The target is a C-type lectin domain-containing protein from the oyster family, Ostreidae, and the sequence used here may be just one domain of it.

Target sequence: MNGEKNYFGLFFVILAILQTASGHNCYHGWAPYKSHCYYLSTTEVTLKEALEACYNMRADLLEVKDRMEERWLELQFKIRGYVHGVWLGYSDLLQENQFLTISNAEPLNYKHWNSGEPSNTNGREHCVGYSMGTKNWNDCYCTGKLNYVCKK

Its binding site combines a helix, running through Leu47, Lys48, Leu51 and Tyr55, with loops that carry Ser91, Leu93, Leu94 and the stretch from Leu100 to Glu106. The binder was a 71-residue minibinder that met this surface with its first and third helices.

Starting design: MTIKEKIYSIIKIIYILLLELDSGEYPPEDVKKALRKAGKELKEALDEYKDDEEDKKRFEEFLKKQLKIAQ

Here is the predicted structure of the unmutated complex.
């Protein structure tokens, strides 16, 4: 009953202590890449739910800095069996067709839109997802359900 | 918490409220009231913000657009 928990639990506690002492290490359940820690969700939720989850974890919903970060993330998505897509922390809810970062309202720098995106079809697609199928970005309804990544 | 970190926190809360207004279950007028309150808090934080004039102008433009939505 308790054999695996006895030494695996102690092992994880020791690793958590060592990780906080060694700087760029991340808490248990977070993946490190360069100077950041990433929480890759196991559930698909709406964008609002994803933002609330990241906010409660004192992190930001994923904003992709460059192609190298995106390639590393794509591997993480594949390993975890993501099927549909991943929310990105961008929105044009403030002003239609003007996508800003949600964390601090900046214009996007790195972009990886699918051909013809963002289309803003019918003025109702104010949210952004990375698509597992096309391996790039689409605007989409904010009430869809996708995996999410928090970054800190 | 720095004033910049406070501004970023308020911006994230405003986006959560904008999403609630877009497709949430709360009555729109209640959400707009919350948006106006968040806008007031952002304005007060921006009055204290001295670090970067370009950022301050960008945040002021964000606030202007957000309050227009909240009307």
């Amino acid at each position: 009953m308790n054999g695996e928990k006895n030494y695996f639990g102690l092992f994880f506690v020791i690793l958590a202590i060592l990780q906080t002492a060694s700087g760029h290490n991340c808490y248990h359940g977070w993946a490190p890449y360069k100077s950041h820690c990433y929480y890759l969700s196991t559930t698909e939720v709406t964008l609002k739910e994803a933002l609330e989850a990241c906010y409660n974890m004192r992190a930001d919903l994923l904003e992709v800095k460059d192609r190298m970060e995106e390639r590393w993330l794509e591997l993480q998505f594949k390993i975890r069996g993501y099927v549909h897509g991943v929310w990105l922390g961008y929105s044009d809810l403030l002003q239609e067709n003007q996508f800003l970062t949600i964390s601090n309202a900046e214009p996007l720098n790195y972009k990886h839109w699918n051909s013809g995106e963002p289309s803003n079809t019918n003025g109702r697609e104010h949210c952004v997802g990375y698509s597992m199928g096309t391996k790039n970005w689409n605007d989409c309804y904010c009430t869809g359900k996708l995996n999410y990544v928090c970054k800190k | 918490m720095t004033i910049k970190e406070k501004i970023y926190s308020i911006i994230k809360i405003i986006y959560i409220l904008l999403l609630e207004l877009d497709s949430g279950e709360y009555p729109p007028e209640d959400v707009k009231k919350a948006l106006r309150k968040a806008g007031k808090e952002l304005k007060e934080a921006l009055d204290e913000y001295k670090d970067d004039e370009e950022d301050k102008k960008r945040f002021e433009e964000f606030l202007k657009k957000q309050l227009k939505i909240a009307q």

All structures and binding outcomes here were computed, and none was measured in an experiment. A script made each mutant from the template, meaning the best design so far.

The first mutant combined L19H and F62Y, and its affinity was estimated to be lower than the template's. The binder's Leu19, on the first helix, had nestled among the target's Leu47, Lys48, Leu51, Leu93 and Cys142. Histidine added a hydrogen bond to Ser91 but let go of Lys48 and Cys142, while Tyr62 on the third helix kept phenylalanine's contacts. A polar ring in a largely oily patch may have been the problem, though the paired mutations prevent a firm verdict.

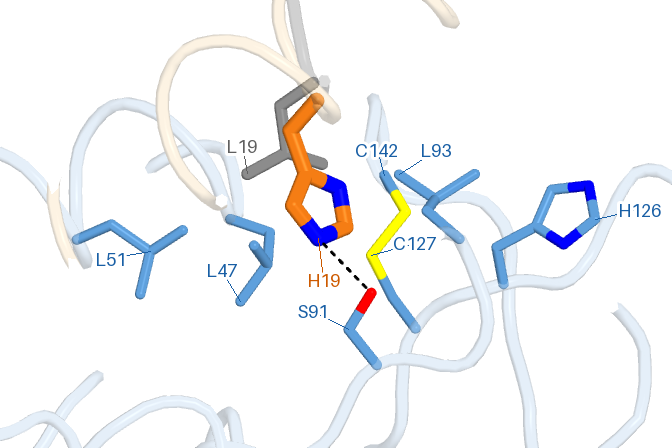
L19H near the target's Leu47, Leu51, Ser91 and Leu93, with the old side chain in gray, the new one in orange and target residues in blue. Dashes in these pictures mark polar contacts in a single prediction; only those that persist from model to model count as bonds in the text.

With S9P, L19F and D22G, the binder was predicted to hold the target far less firmly. Phe19 kept leucine's partners and also reached the target's Cys127, but Pro9 lost serine's hydrogen bond to Tyr55, and Gly22 gave up aspartate's contact with Leu93. Proline and glycine both tend to destabilize the body of a helix, so the first helix itself may have suffered.

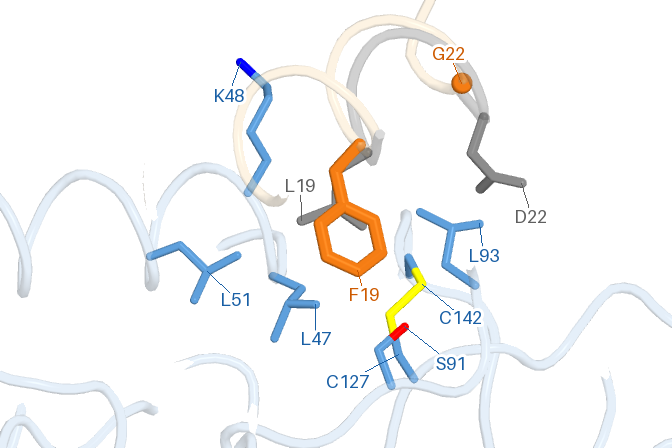
L19F and D22G beside the target's Leu47, Leu51, Leu93, Cys127 and Cys142.

Y8K, made alone, was strongly unfavorable for predicted binding. The binder's Tyr8 had rested against the target's Asn104, and with lysine there, the complex could not be modelled reliably. A flat ring probably covers that loop better than a flexible, charged chain, although this modest contact hardly explains so large an effect.

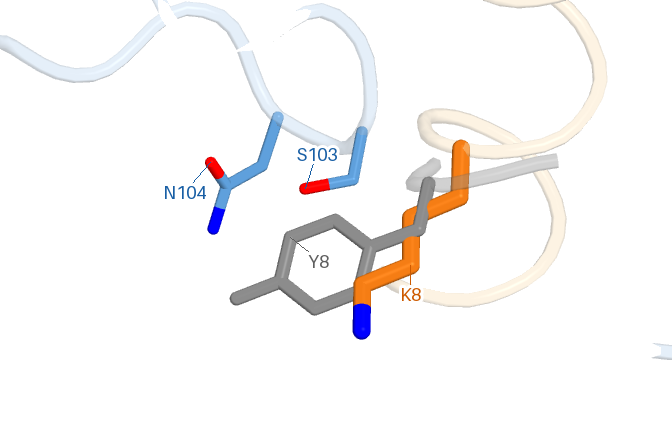
Y8K next to the target's Ser103 and Asn104.

With S23Q and K65I, computed binding came out about equal to the template's. On the first helix, Ser23 had only grazed the target's Thr143, whereas the longer glutamine lay against Cys142 and Thr143 and hydrogen-bonded to the latter's backbone. On the third, Ile65 still touched Leu94 but could not make lysine's hydrogen bonds to Gln95 and Gln98. Gain and loss may have cancelled, and neither mutation was kept.

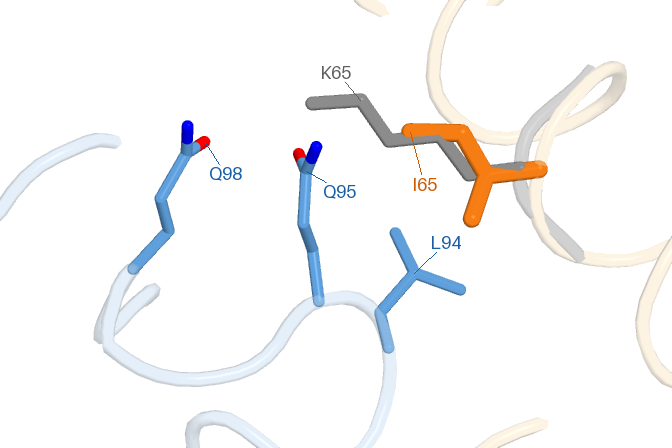
K65I with the target's Leu94, Gln95 and Gln98.

The I69K mutant's affinity was estimated to be far below the template's. Ile69, near the end of the binder's third helix, had leaned on the target's Leu94, and lysine found no lasting partner. The first helix also shifted its contacts, picking up Leu94 while losing some of its hold on Tyr55 and Asn104. This suggests that a hydrophobic side chain at position 69 helps seat the whole binder.

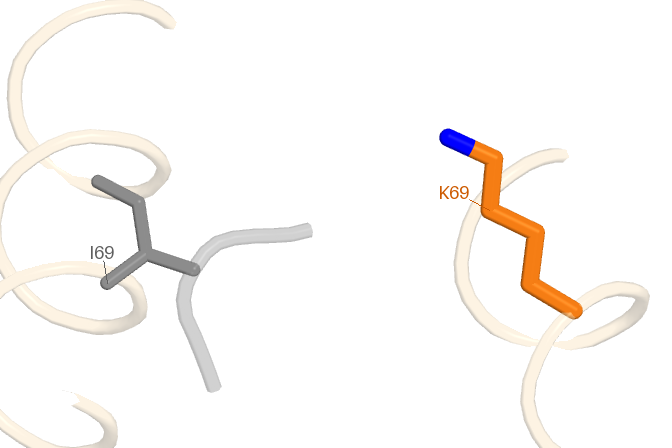
I69K, with the old binder laid onto the new pose and no target residue near enough to draw.

Carrying K12A, L19D and F62Y, the binder had a much weaker predicted grip on the target. No dependable pose emerged, so only the old contacts offer clues. The binder's Lys12 had formed a salt bridge with the target's Asp60 and touched Tyr55, Ile102 and Ser103, a reach that alanine lacks. Aspartate at position 19 would also put a charge among the target's leucines. Either could be costly, and the share owed to Tyr62 is unknown.

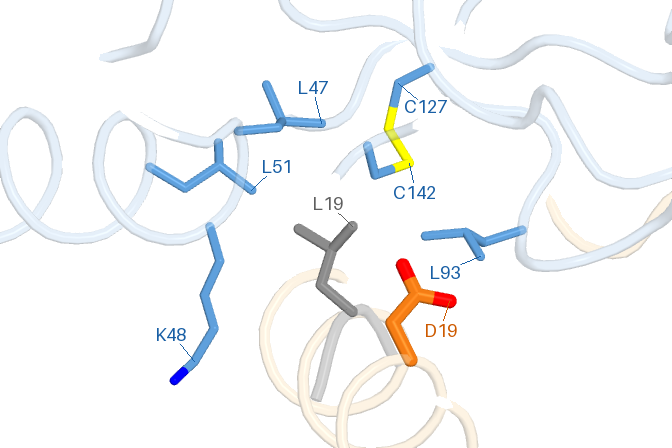
L19D, laid onto the earlier design's pose, among the target's Leu47, Lys48, Leu51 and Leu93.

Pairing L19H with K65Y was unfavorable in the prediction. The binder's His19 again hydrogen-bonded to the target's Ser91, this time at the expense of touching Leu51. Tyr65 preserved lysine's contacts with Leu94 and Gln95 but lost the bond to Gln98. Both histidine mutants had now fallen behind, hinting that the new hydrogen bond did not repay the loss of leucine's hydrophobic fit.

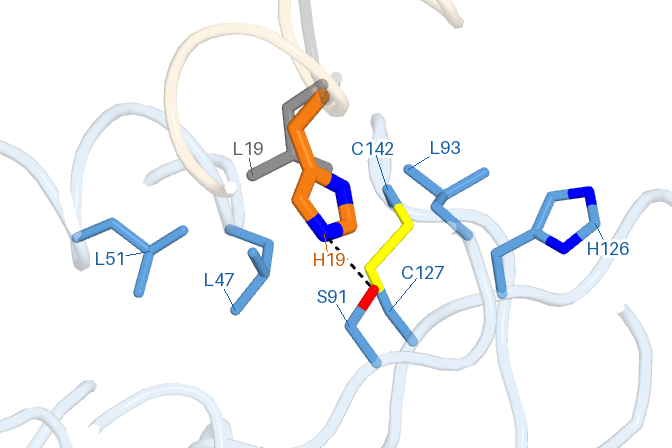
L19H beside the target's Leu47, Leu51, Ser91, Leu93 and Cys142.

With Y15L, F62Y and I69V, modelled binding came out much weaker than the template's, and the binder could not be placed with confidence. Its Tyr15 had lain against the target's Ser91 and Ile102, Phe62 against Leu94 and Ala105, and Ile69 against Leu94. Shrinking positions 15 and 69 while adding a hydroxyl at 62 may have loosened both helices at once.

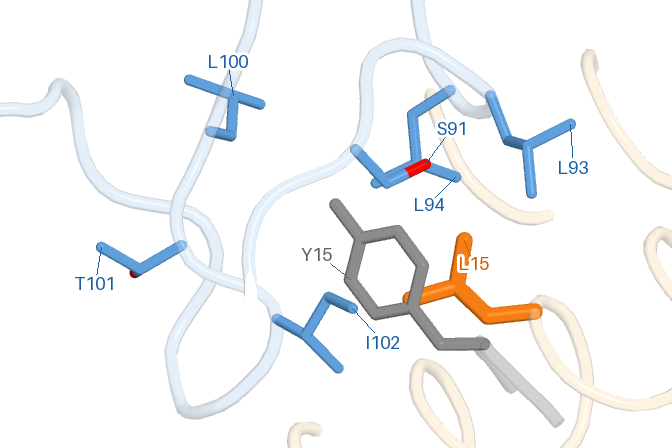
Y15L near the target's Ser91, Leu93, Leu94 and Ile102.

The E53P mutant was estimated to have higher affinity than the template, and it took over that role. Neither glutamate nor proline at this position made steady contact with the target, so the contacts do not explain the gain. Position 53 lies at the start of the binder's third helix, where proline is often comfortable and might stiffen the backbone.

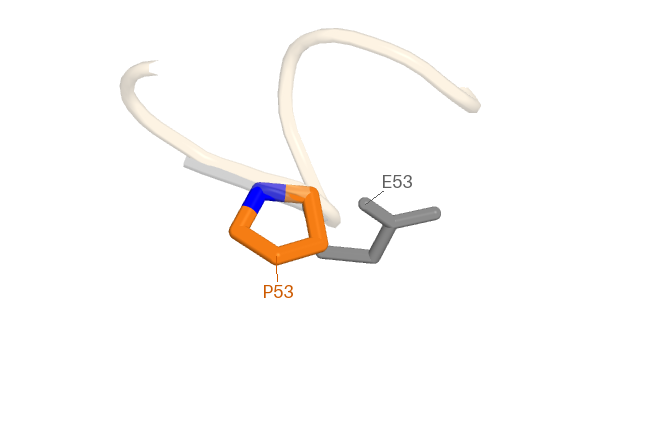
E53P, with no target residue close enough to be drawn.

With I3L, D55E and F62R, the binder was expected to hold the target much more loosely. Its position 3 stayed clear of the interface, and position 55 remained a negative charge near the target's Glu106. Arg62 made many new contacts, including a salt bridge to Glu106 and a hydrogen bond to the Ala105 backbone. However, it abandoned Leu94, and the binder's Lys65 lost both Leu94 and its bonds to Gln95 and Gln98. The new polar contacts apparently could not make up for those losses.

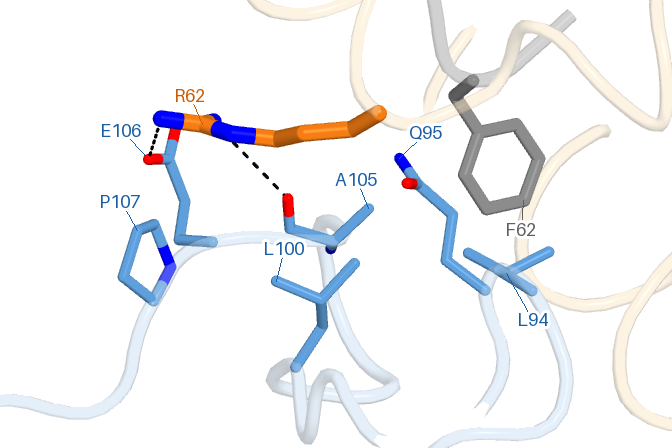
F62R among the target's Leu94, Gln95, Leu100, Ala105 and Glu106.

Together, S9D and Q66M were favorable for computed binding, and both joined Pro53 in the template. The binder's Ser9 had by now been only brushing the target's Tyr55, and aspartate settled against it. Met66, like the glutamine before it, scarcely reached Leu94. Closer contact with Tyr55 is a plausible explanation, but methionine's oilier character near Leu94 could also have helped.

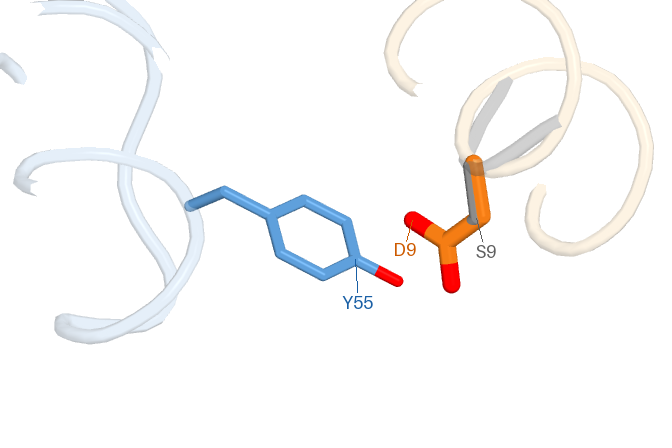
S9D beside the target's Tyr55.

With F62R and K65L, predicted binding came out far weaker than the template's, and the binder adopted a different pose. Arg62 left the target's Leu94 and Ala105 to hydrogen-bond with the backbone of Ile102 and Ser103. Leu65 touched Leu94 and Ile102, without lysine's bonds to Gln95 and Gln98. Swapping the oily and charged characters of these positions seems to have cost the third helix its usual seat.

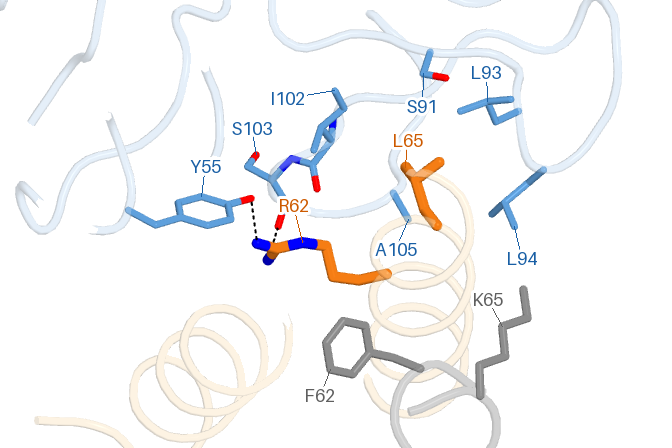
F62R and K65L near the target's Leu94, Ile102, Ser103 and Ala105, with the old binder laid onto the new pose.

For F62R alone, the estimated affinity was lower than the template's. Arginine kept phenylalanine's contacts with the target's Leu94 and Ala105, adding Leu100 and a hydrogen bond to the Ala105 backbone, while the binder's Ile11 slipped off Ala105. Extra contacts again brought no benefit, probably because a charged, flexible side chain suits this nonpolar spot less well than an aromatic ring.

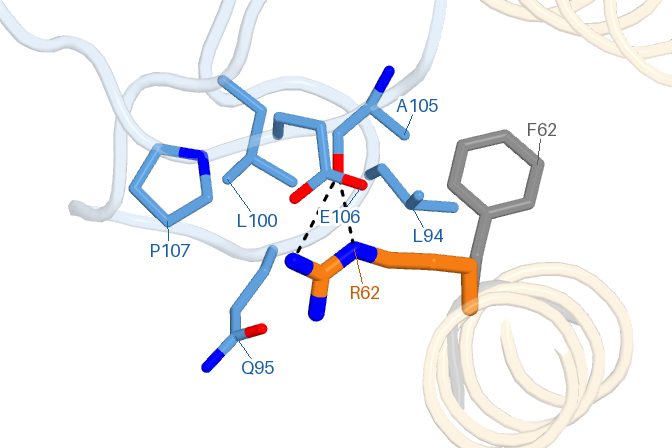
F62R with the target's Leu94, Leu100, Ala105 and Glu106.

With E20F and F62L, the binder's modelled hold on the target was far weaker. Phe20, on the first helix, still touched the target's Lys48 but lacked glutamate's salt bridge. Leu62 stayed on Leu94 and traded Ala105 for Gln95, while the binder's Lys65 lost Leu94 and its bond to Gln95. Leucine may be too small to span Leu94 and Ala105, though Phe20 could share the blame.

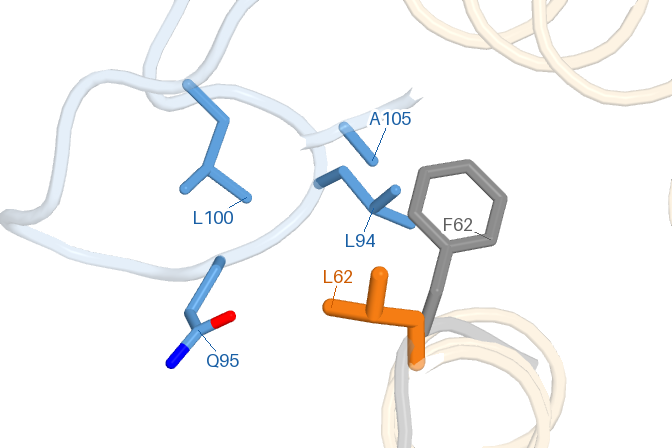
F62L near the target's Leu94, Gln95, Leu100 and Ala105.

The trio Y15F, E20M and D30E was predicted to favor binding, and all three entered the template. The binder's Tyr15 had been touching only the target's Ile102, whereas phenylalanine reached Ser91 as well. Met20 lay against Lys48 without a salt bridge, and position 30, on the second helix, stayed off the target. The ring may fit better without its hydroxyl, and methionine can pair with the hydrocarbon stem of a lysine. Whichever mattered more, the salt bridge appeared dispensable.

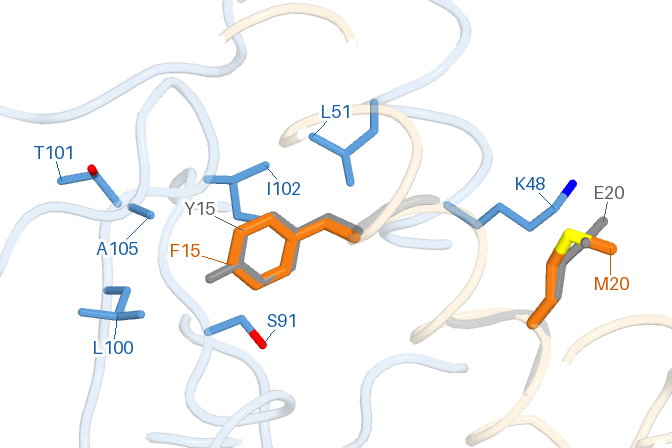
Y15F and E20M with the target's Lys48, Leu51, Ser91 and Ile102.

With F15Y, M20E and D55E, computed binding came out weaker than the template's. The binder's Glu20 restored the salt bridge to the target's Lys48, but Tyr15 lost Ser91, and the longer Glu55 brought a negative charge close to Glu106. The result was consistent with a preference for Phe15 and Met20, although charge repulsion could also account for it.

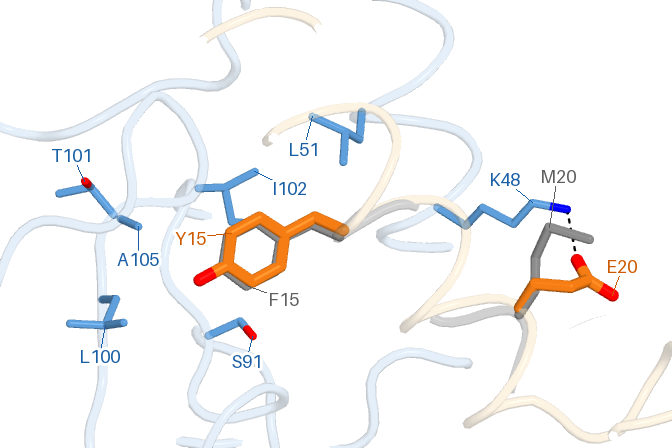
F15Y and M20E with the target's Lys48, Leu51, Ser91 and Ile102.

The best design overall therefore carried S9D, Y15F, E20M, D30E, E53P and Q66M. It was predicted to bind far better than the starting design, with a confidently modelled interface.

Final design: MTIKEKIYDIIKIIFILLLMLDSGEYPPEEVKKALRKAGKELKEALDEYKDDPEDKKRFEEFLKKMLKIAQ

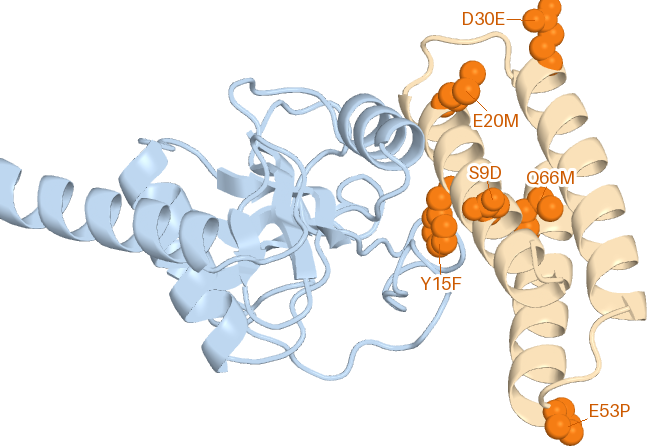
The whole final complex, with the target in pale blue, the binder in pale orange and side chains that differ from the start as orange spheres.

For this target, the predictions favor hydrophobic anchors bordered by well-placed polar groups. On the binder's first helix, that means Tyr8 against the target's Asn104, an aromatic ring at position 15 against Ile102, and leucine at 19 in the patch around Leu47, Leu93 and Cys142. The binder's Lys12 supplies a salt bridge to Asp60, while Asp9 and Met20, each introduced with other mutations, cover Tyr55 and Lys48.

On the third helix, the predictions favor Phe62 and Ile69 against the target's Leu94, with proline at position 53, away from the interface. The binder's Arg58, never varied, pairs with Glu106, and its Lys65 bonds to Gln95 and Gln98, though one mutant did as well without those bonds. The clearest thing to avoid is a positive charge at binder position 8, 62 or 69. Combined mutations also caution against polar residues at 19, proline or glycine within the first helix, and glutamate at 55 near the target's Glu106. In these models, a new hydrogen bond or salt bridge did not make up for giving up a hydrophobic anchor.